The target is calmodulin.

Target sequence: MASQESLTEEQIAEFKEAFSLFDKDGDGSITTKELGTVMRSLGQNPTEAELQDMINEVDADGNGNIDFPEFLTMMARKMQDTDTEEEIREAFKVFDKDGNGYISAAELRHVMTSLGEKLTNEEVDEMIREADLDGDGQVNYDEFVKMMIVRN

Starting binder: NEDEDEDEDEDEARSFMGFVRFISPRIETEEERRLFIMYIQLQLLRILIVKLAKKSPAERRLYLEILFKQLVIRWILRMRARRRNQ

In silico complex, binder last:
């Protein structure tokens, strides 16, 4: 775990592209204004104090913004972090509106639309068929977790 | 079979960086690249809100919504990569 935490040039370029979508002014930092805009686009309405708290949690220099070197350092340090099985199940429950232990094709389609990407109905149906061991057109907790655990 | 106590392999497969290493050489289309960049963006958001999510139900819900979107992106990108190997 300790020796191979550095980023390749390609990974740095990918992270830089991701950072630049937050930094629309191109001034090299993510501010509370930019974070607030993103949070509101996700349906949240954080206070300015909450936005500042979010930045302060990762801002080692205490300058009130996140610049790209801080972003890289933060992402590199978090490379070992994993999503626990408990968190994955908890996330599933957020999307299981009925509380019945299943996610429907319609809910998956809604997620894809929120991601702004063009996925065919055929691909969504294939995802459901791959995970739907019961053949009922829905994905249960155990199937979801299994699909999310990926071996290299 | 490996020893079932080999949690490190499962953790790497589910970790942010384990997925990045797996999928990055397998990205072939512009749509896949956009999804992958969004996956990285969503990771930043989760990192920024994680401590507030421990204390705020609204931020916990957002944290979990972001995680779910990342999991769906992982699923789609892996499915497409698998299809190309057929």
């Amino acid at each position: 775990m300790a020796s191979q935490e550095s980023l390749t040039e390609e990974q740095i370029a990918e992270f830089k592209e991701a950072f630049s979508l937050f930094d629309k002014d191109g001034d090299g930092s993510i501010t509370t204004k930019e974070l607030g805009t993103v949070m509101r686009s996700l349906g949240q309405n954080p206070t300015e104090a909450e936005l500042q708290d979010m930045i302060n949690e990762v801002d080692a220099d205490g300058n009130g913004n996140i610049d790209f070197p801080e972003f890289l350092t933060m992402m590199a340090r978090k490379m070992q972090d994993t999503d626990t099985e408990e968190e994955i199940r908890e996330a599933f429950k957020v999307f299981d509106k009925d509380g019945n232990g299943y996610i429907s094709a319609a809910e998956l389609r809604h997620v894809m639309t929120s991601l702004g990407e063009k996925l065919t109905n055929e691909e969504v149906d294939e995802m459901i068929r791959e995970a739907d061991l019961d053949g009922d057109g829905q994905v249960n907790y155990d199937e979801f977790v299994k699909m999310m655990i990926v071996r290299n | 079979n490996e020893d079932e106590d080999e949690d490190e392999d499962e953790d790497e497969a589910r970790s942010f960086m384990g997925f990045v290493r797996f999928i990055s050489p397998r990205i072939e289309t512009e749509e896949e690249r956009r999804l992958f960049i969004m996956y990285i963006q969503l990771q930043l958001l989760r990192i920024l809100i994680v401590k507030l999510a421990k204390k705020s139900p609204a931020e916990r819900r957002l944290y979990l919504e972001i995680l779910f979107k990342q999991l769906v992106i992982r699923w789609i990108l892996r499915m497409r990569a698998r299809r190309r190997n057929q």

Nothing here has been tested at the bench, so all structures and all effects on binding are computed predictions.

Round 1 makes the edits E59L and R83H in the starting binder, which serves as the baseline. If tested, the variant should come out level with it. The binder's Glu59 sits near a like charge, the target's Glu50, and leucine removes that repulsion while resting against the target's Gln44. At binder position 83, histidine turns a salt bridge with the target's Glu126 into a hydrogen bond. A small gain may be offsetting a small loss, and neither edit is kept.

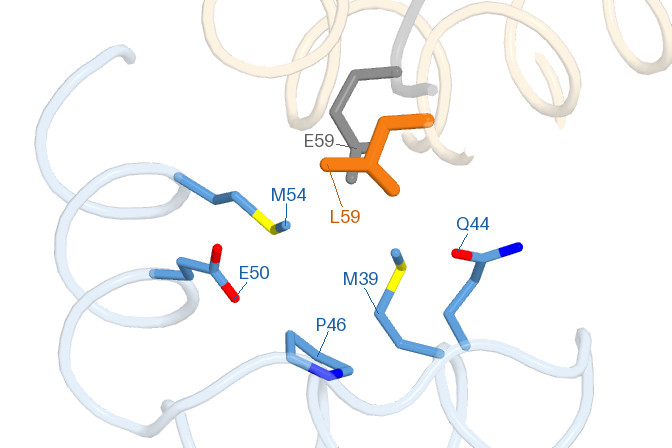
E59L near the target's Gln44 and Glu50, with the old side chain in gray, the new one in orange and target residues in blue. The close-ups each come from a single predicted structure, whose polar contacts are dashed; the description keeps to bonds found in a majority of the models.

Round 2 combines I40V and L44I. There is reason to expect binding that is neither stronger nor weaker. Both positions lie on the binder's third helix, facing the target's N-terminal lobe. Val40 keeps the target's Phe15 and Ala18 but no longer reaches Glu14, while Ile44 keeps Phe22 and Phe71 and trades Met74 for Ala18. This hydrophobic surface seems to accept modest changes of aliphatic shape.

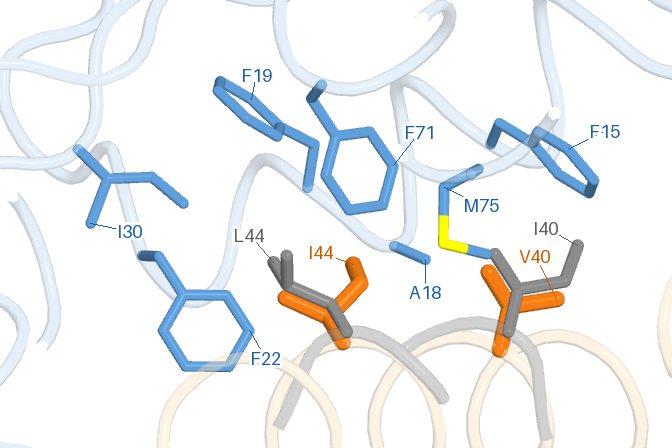
L44I and I40V with the target's Phe15, Ala18, Phe22 and Phe71.

Round 3 pairs I40V with L44F, and the binder is predicted to match the baseline. The ring of Phe44 fills more of the target's pocket than leucine does, adding Ile30, Ile66 and Met75 to Phe22, Phe71 and Met74. The binder's Val40 again lets go of the target's Glu14. The fuller pocket brings no clear gain, so the baseline stands.

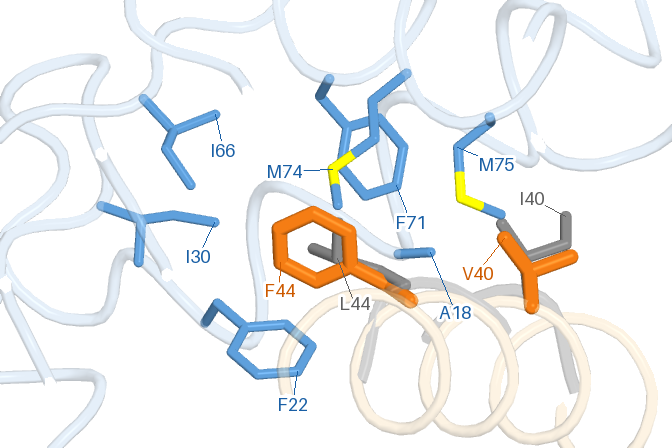
L44F and I40V with the target's Ala18, Phe22, Ile30, Ile66, Phe71 and Met74.

Round 4 introduces R34E and L62A. The modelled interaction with the target suffers. Reversing the charge at binder position 34 breaks a salt bridge with the target's Glu117 and leaves that side chain without a stable partner. In the binder's fourth helix, Ala62 is too short to reach the target's Met39 and Leu42 and retains only Gln44. Either loss could explain the result, and both edits are dropped.

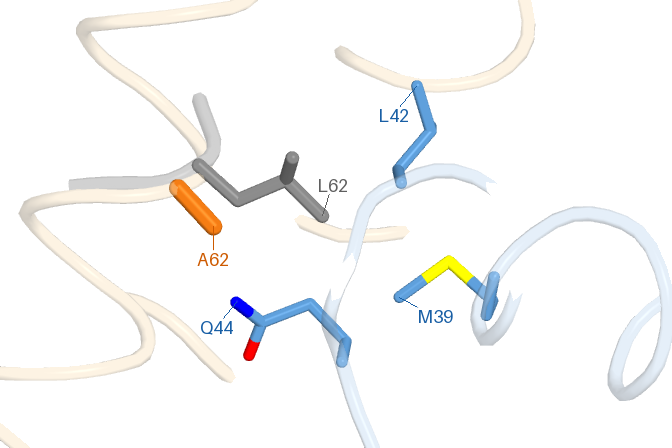
L62A with the target's Met39, Leu42 and Gln44.

Round 5 makes R14G and M79W. If tested, this variant should come out ahead of the baseline. The binder's Arg14, in a loop, hydrogen-bonds to the backbone of the target's Asp83 and lies against Ile149, whereas glycine only grazes that area. Trp79, in the fourth helix, meets the same target residues as methionine (Glu123, Glu126 and Met127), but with a broad, rigid ring. Better coverage there or a more flexible loop could be responsible, and the round cannot separate the two. Both edits enter the baseline.

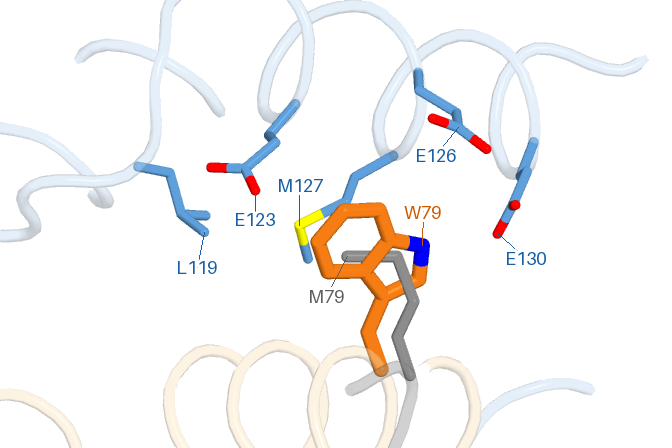
M79W with the target's Glu123, Glu126, Met127 and Glu130.

Round 6 tries E4L and I47F. Binding is expected to be neither stronger nor weaker. Binder position 4 has no lasting contact with the target as either residue. Phe47 keeps isoleucine's contacts with the target's Met74 and Lys78 and extends to Val58 and Met79. There is apparently room for a ring here but little reward, and the baseline is unchanged.

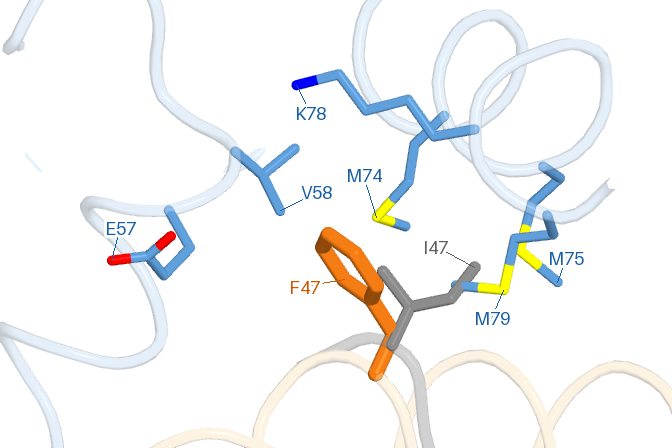
I47F with the target's Val58, Met74, Lys78 and Met79.

Round 7 combines I40M and W79M, and the binder is predicted to underperform the baseline. Met40 stays against the target's Glu14 and Phe15 but loses Ala18. Met79 gives up tryptophan's contacts with the target's Glu123, Glu126 and Met127 and only brushes Glu130. This fits the idea that Trp79 helped in round 5, although the edit at position 40 may share the blame.

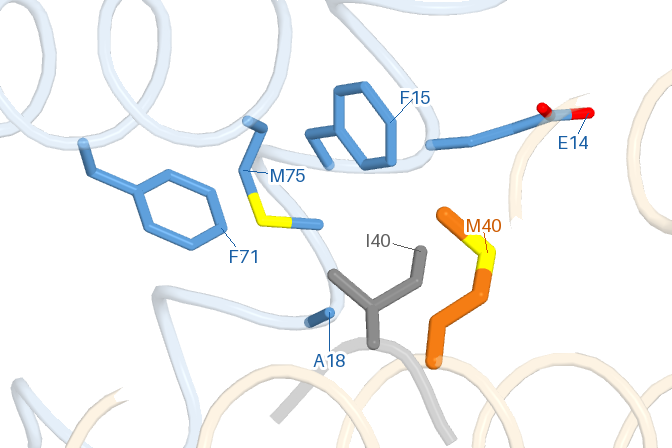
I40M with the target's Glu14, Phe15 and Ala18.

Round 8 pairs D7E with L44F. In the model, the interaction is essentially unaffected. Binder position 7, in the first helix, stays clear of the target, so this is nearly a test of Phe44 alone. The ring again fills the target's pocket, reaching Ile30, Ile66, Met74 and Met75 as well as Phe22 and Phe71. That fit appears insufficient by itself to improve the design, and neither edit is kept.

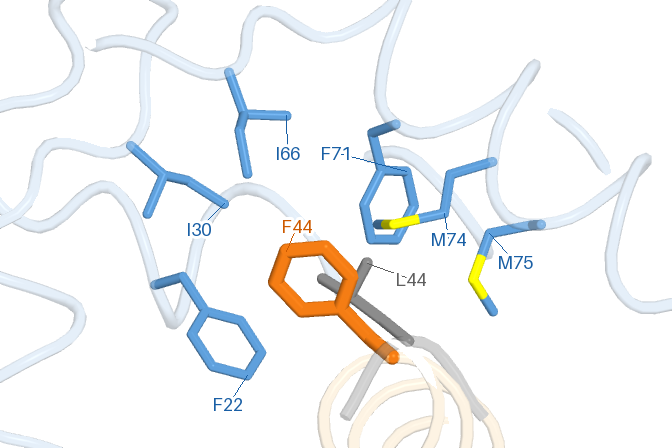
L44F with the target's Phe22, Ile30, Ile66, Phe71, Met74 and Met75.

Round 9 makes D7Q and E31Y. If tested, the variant should finish level with the baseline. Binder position 7 remains unengaged. The binder's Glu31 lies near the like charge of the target's Glu117 but also hydrogen-bonds to the backbone of Lys118. Tyrosine gives up both and settles against the target's Gly116 and Leu119, which looks like an even exchange.

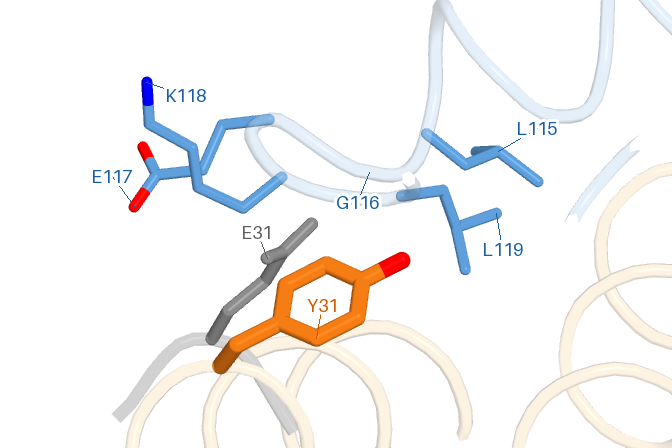
E31Y with the target's Gly116, Glu117, Lys118 and Leu119.

Round 10 brings together E12R, Q43K, L44F and L52Q. There is reason to expect that they make binding stronger. The binder's Lys43 keeps glutamine's contact with the target's Met75 and adds a hydrogen bond to the backbone of Gln80, in the linker between the lobes. Phe44 fills its pocket as before, Gln52 takes over leucine's contact with the target's Met54, and Arg12 finds no regular partner. The binder's Ser15 and Phe16 also gain hydrogen bonds to the target's Asp81.

Since L44F has twice made no clear difference, the gain probably needs at least one of the other edits, perhaps through a better hold on the linker or added positive charge toward an acidic target. All four are carried forward.

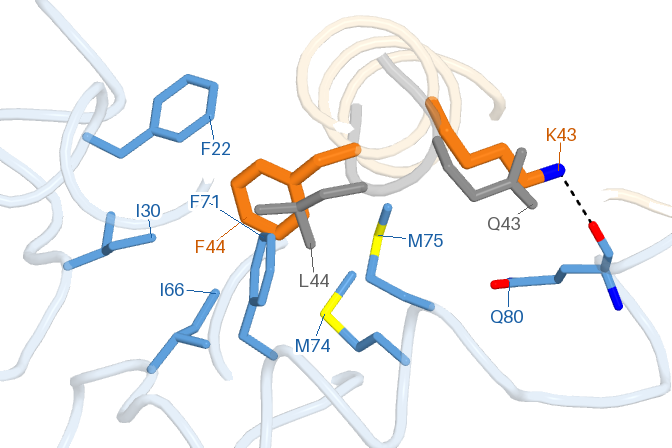
L44F and Q43K with the target's Phe22, Phe71, Met74, Met75 and Gln80.

Round 11 tests R74F and R83K, and the binder is expected to match the new baseline. Phe74 cannot make arginine's hydrogen bond to the backbone of the target's Met148 and only skims that residue, though the binder's Ala13 picks up a backbone hydrogen bond there, possibly compensating. Lys83 preserves the salt bridge to the target's Glu126. Neither edit is kept.

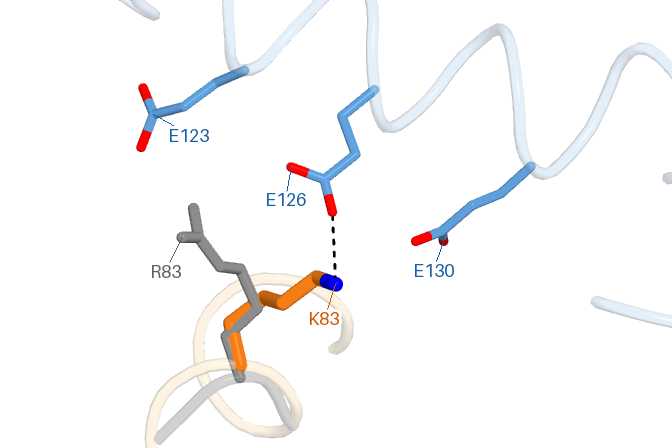
R83K with the target's Glu123, Glu126 and Glu130.

Round 12 introduces R12E and W79R. The predicted interaction is about the same. The binder's Glu12 makes only glancing contact with the target's Arg151 and Asn152. Arg79 replaces the tryptophan ring with salt bridges to the target's Glu123, Glu126 and Glu130, while its long chain still lies against Met127. This acidic patch seems to be served about equally by a broad ring or a positive charge. The baseline retains Arg12 and Trp79.

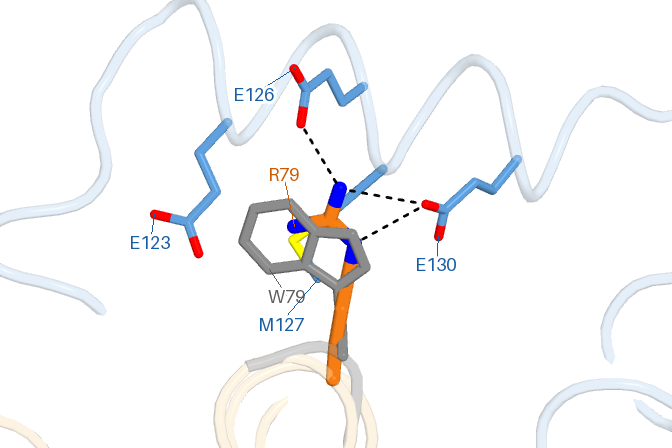
W79R with the target's Glu123, Glu126, Met127 and Glu130.

Round 13 makes D9E, F22Q, E59L and Y63W. If tested, the variant should come out even with the baseline. Binder position 9 is off the interface, and Gln22 loses only a faint contact with the target's Asn152. Leu59 again rests on the target's Gln44. Trp63 stays against the target's Glu87 without tyrosine's hydrogen bond, and the binder's Arg60 loses its salt bridge to the same residue. These polar contacts appear dispensable in this combination.

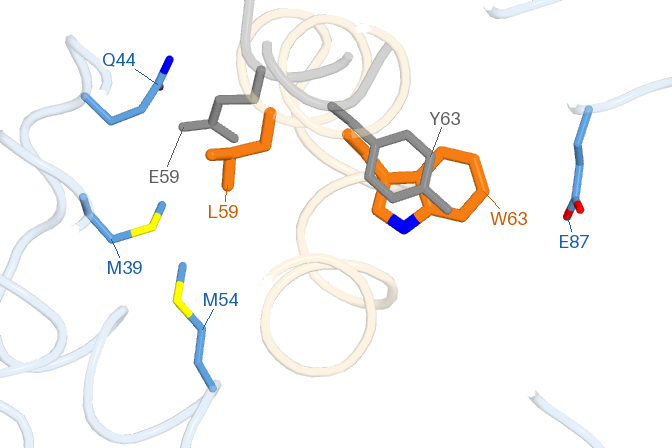
E59L and Y63W with the target's Gln44 and Glu87.

Round 14 combines L35V and L48G. The expectation is for neither stronger nor weaker binding. The binder's Val35 largely withdraws from the target's Glu117, and Gly48 loses leucine's contact with the target's Leu35. Removing a whole side chain might seem costly, but the binder's Phe44 and Leu45 gain contacts with the target's Val58 and Met39, respectively, which may make up for it. The baseline stands.

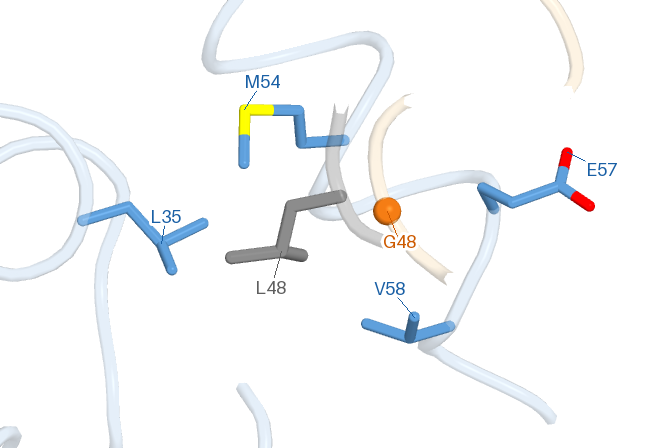
L48G with the target's Leu35, Met54, Glu57 and Val58.

Round 15 applies R21Y, K43W, K51H and I73Y, and the binder is predicted to fall short of the baseline. Tyr21 reduces a salt bridge with the target's Glu5 to a hydrogen bond, and His51 loses the salt bridge to the target's Glu57. Trp43 lies against the target's Met75 and Lys78 but drops the bond to Gln80, while Tyr73 keeps isoleucine's contact with Leu115. The hydrogen bonds from binder residues 15 to 17 to the target's Asp81 also disappear. Removing three positive charges and loosening the hold on the linker are plausible causes, though no single edit can be blamed.

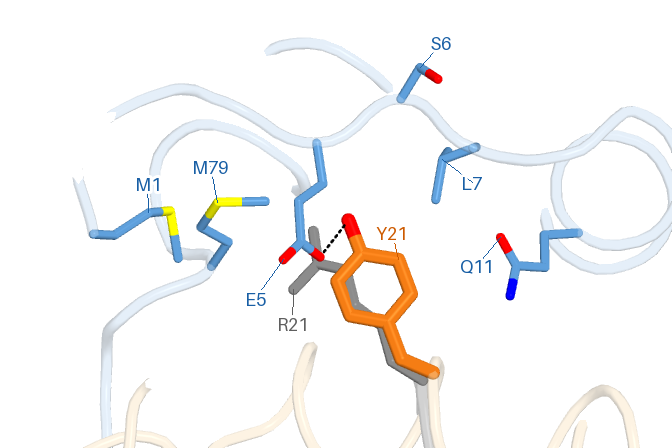
R21Y with the target's Glu5, Leu7 and Gln11.

Round 16 makes F44P, K51M, F68Y and R74M. The computed interaction suffers. The binder's Pro44 retains only Phe71 and Met75 of the target's pocket, and proline is likely to strain the helix. Tyr68 carries a hydroxyl into a hydrophobic pocket of the target's C-terminal lobe and loses Ile103 and Leu108. Met51 gives up the salt bridge to the target's Glu57, and Met74 the hydrogen bond to the target's Met148. Disturbing both pockets is a likely cause, but the four effects cannot be separated.

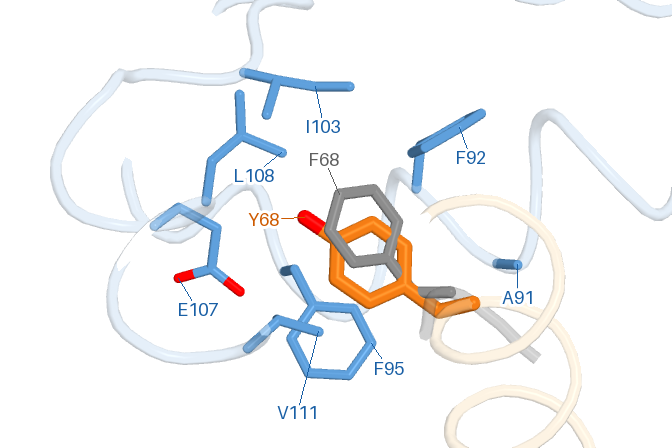
F68Y with the target's Ala91, Phe92, Phe95, Ile103, Leu108 and Val111.

Round 17 pairs F22N with L62F. If tested, it should come out level with the baseline. The binder's Asn22, like phenylalanine, only grazes the target's Asn152. Phe62 sits firmly against the target's Met39, Leu42 and Gln44, where the baseline's leucine has only a light touch. As at binder position 47, extra aromatic contact brings no clear benefit.

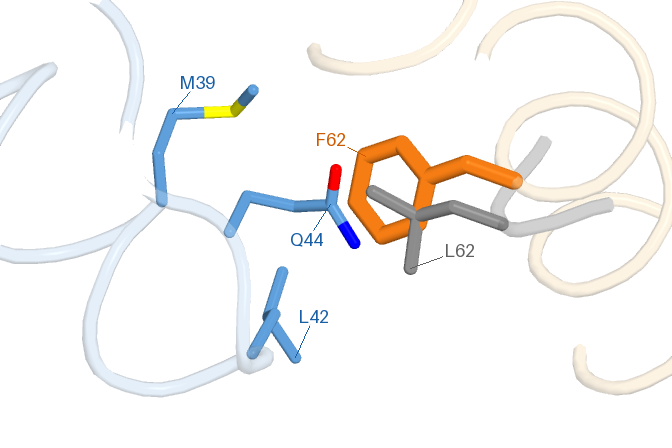
L62F with the target's Met39, Leu42 and Gln44.

Round 18 tries G14E and F44H. There is reason to expect weaker binding. The binder's Glu14 meets the target's Thr82 and Ile88, but puts a negative charge near the acidic linker, and the binder's Ser15 and Met17 lose their hydrogen bonds to the target's Asp81. His44 keeps the target's Phe22, Phe71 and Met74 but not Ile30, Ile66 or Met75. Leucine does adequately with similar contacts, so any cost at this position probably comes from burying a polar ring. Either edit could be responsible.

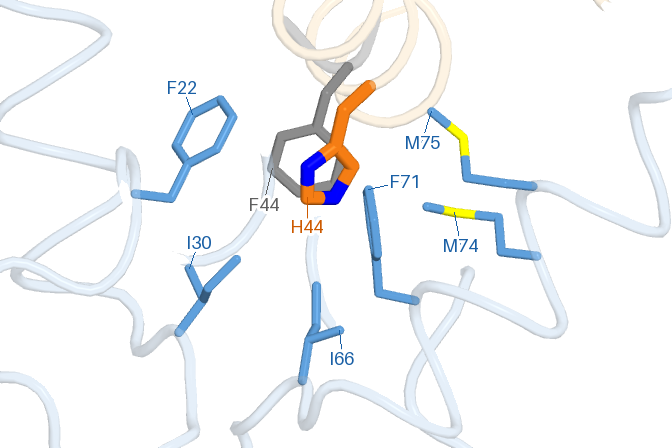
F44H with the target's Phe22, Ile30, Ile66, Phe71, Met74 and Met75.

Round 19 makes D9L, V20P, R61K and V72L, and the binder is predicted to match the baseline. Leu9 stays away from the target, Pro20 loses valine's contact with the target's Phe15, and Lys61 lies against the target's Val94 as arginine does. Leu72 keeps the target's Val111 and trades Met112 and Leu115 for Phe144, which suggests some tolerance for aliphatic size here. None of the edits is kept.

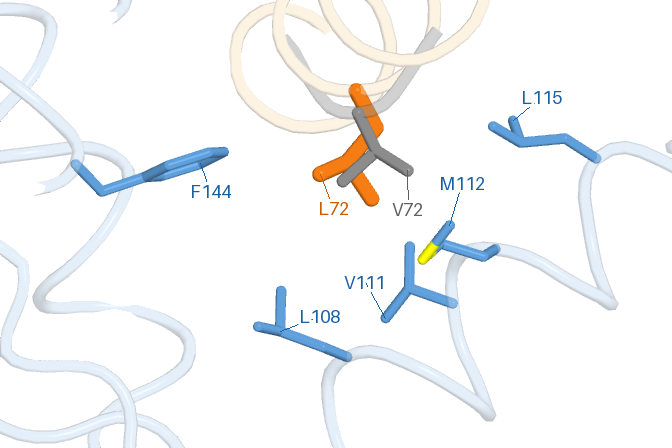
V72L with the target's Leu108, Val111, Met112, Leu115 and Phe144.

The best design overall is the one from round 10, carrying E12R, R14G, Q43K, L44F, L52Q and M79W. It is predicted to bind far better than the starting binder, and its interface is modelled with confidence.

Final binder: NEDEDEDEDEDRAGSFMGFVRFISPRIETEEERRLFIMYIQLKFLRILIVKQAKKSPAERRLYLEILFKQLVIRWILRWRARRRNQ

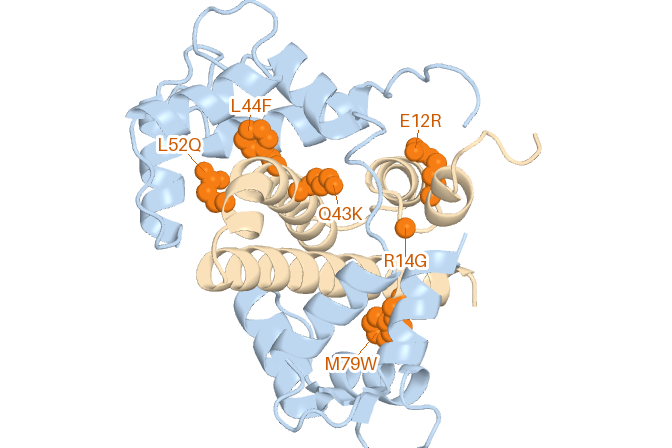
The final complex, with calmodulin in pale blue, the binder in pale orange and the side chains that differ from the start as orange spheres.

The predictions favor a binder that presents a hydrophobic helix face to each lobe of calmodulin. In the N-terminal lobe, binder position 44 takes a nonpolar side chain: phenylalanine fills the pocket most completely, though leucine and isoleucine do about as well. The binder's Ile37, Ile40 and Leu45 support it. In the C-terminal lobe, the binder's Phe68 and Trp75 make the broadest contacts, flanked by Leu64, Leu71, Val72 and Ile76, although the role of Trp75 is inferred from structure alone. Position 79 suits tryptophan or arginine against the target's acidic patch.

Around this core, the predictions favor keeping basic residues at binder positions 21, 51 and 83, opposite target glutamates, along with Arg34, and keeping Gly14 and Lys43 near the linker. They argue against proline or polar rings at the pocket positions, new acidic residues at 14 or 34, and removing several positive charges at once, though each of these warnings comes from combined edits. Extra bulk at 47 or 62 and changes to the binder's disengaged N-terminal residues offer little predicted gain.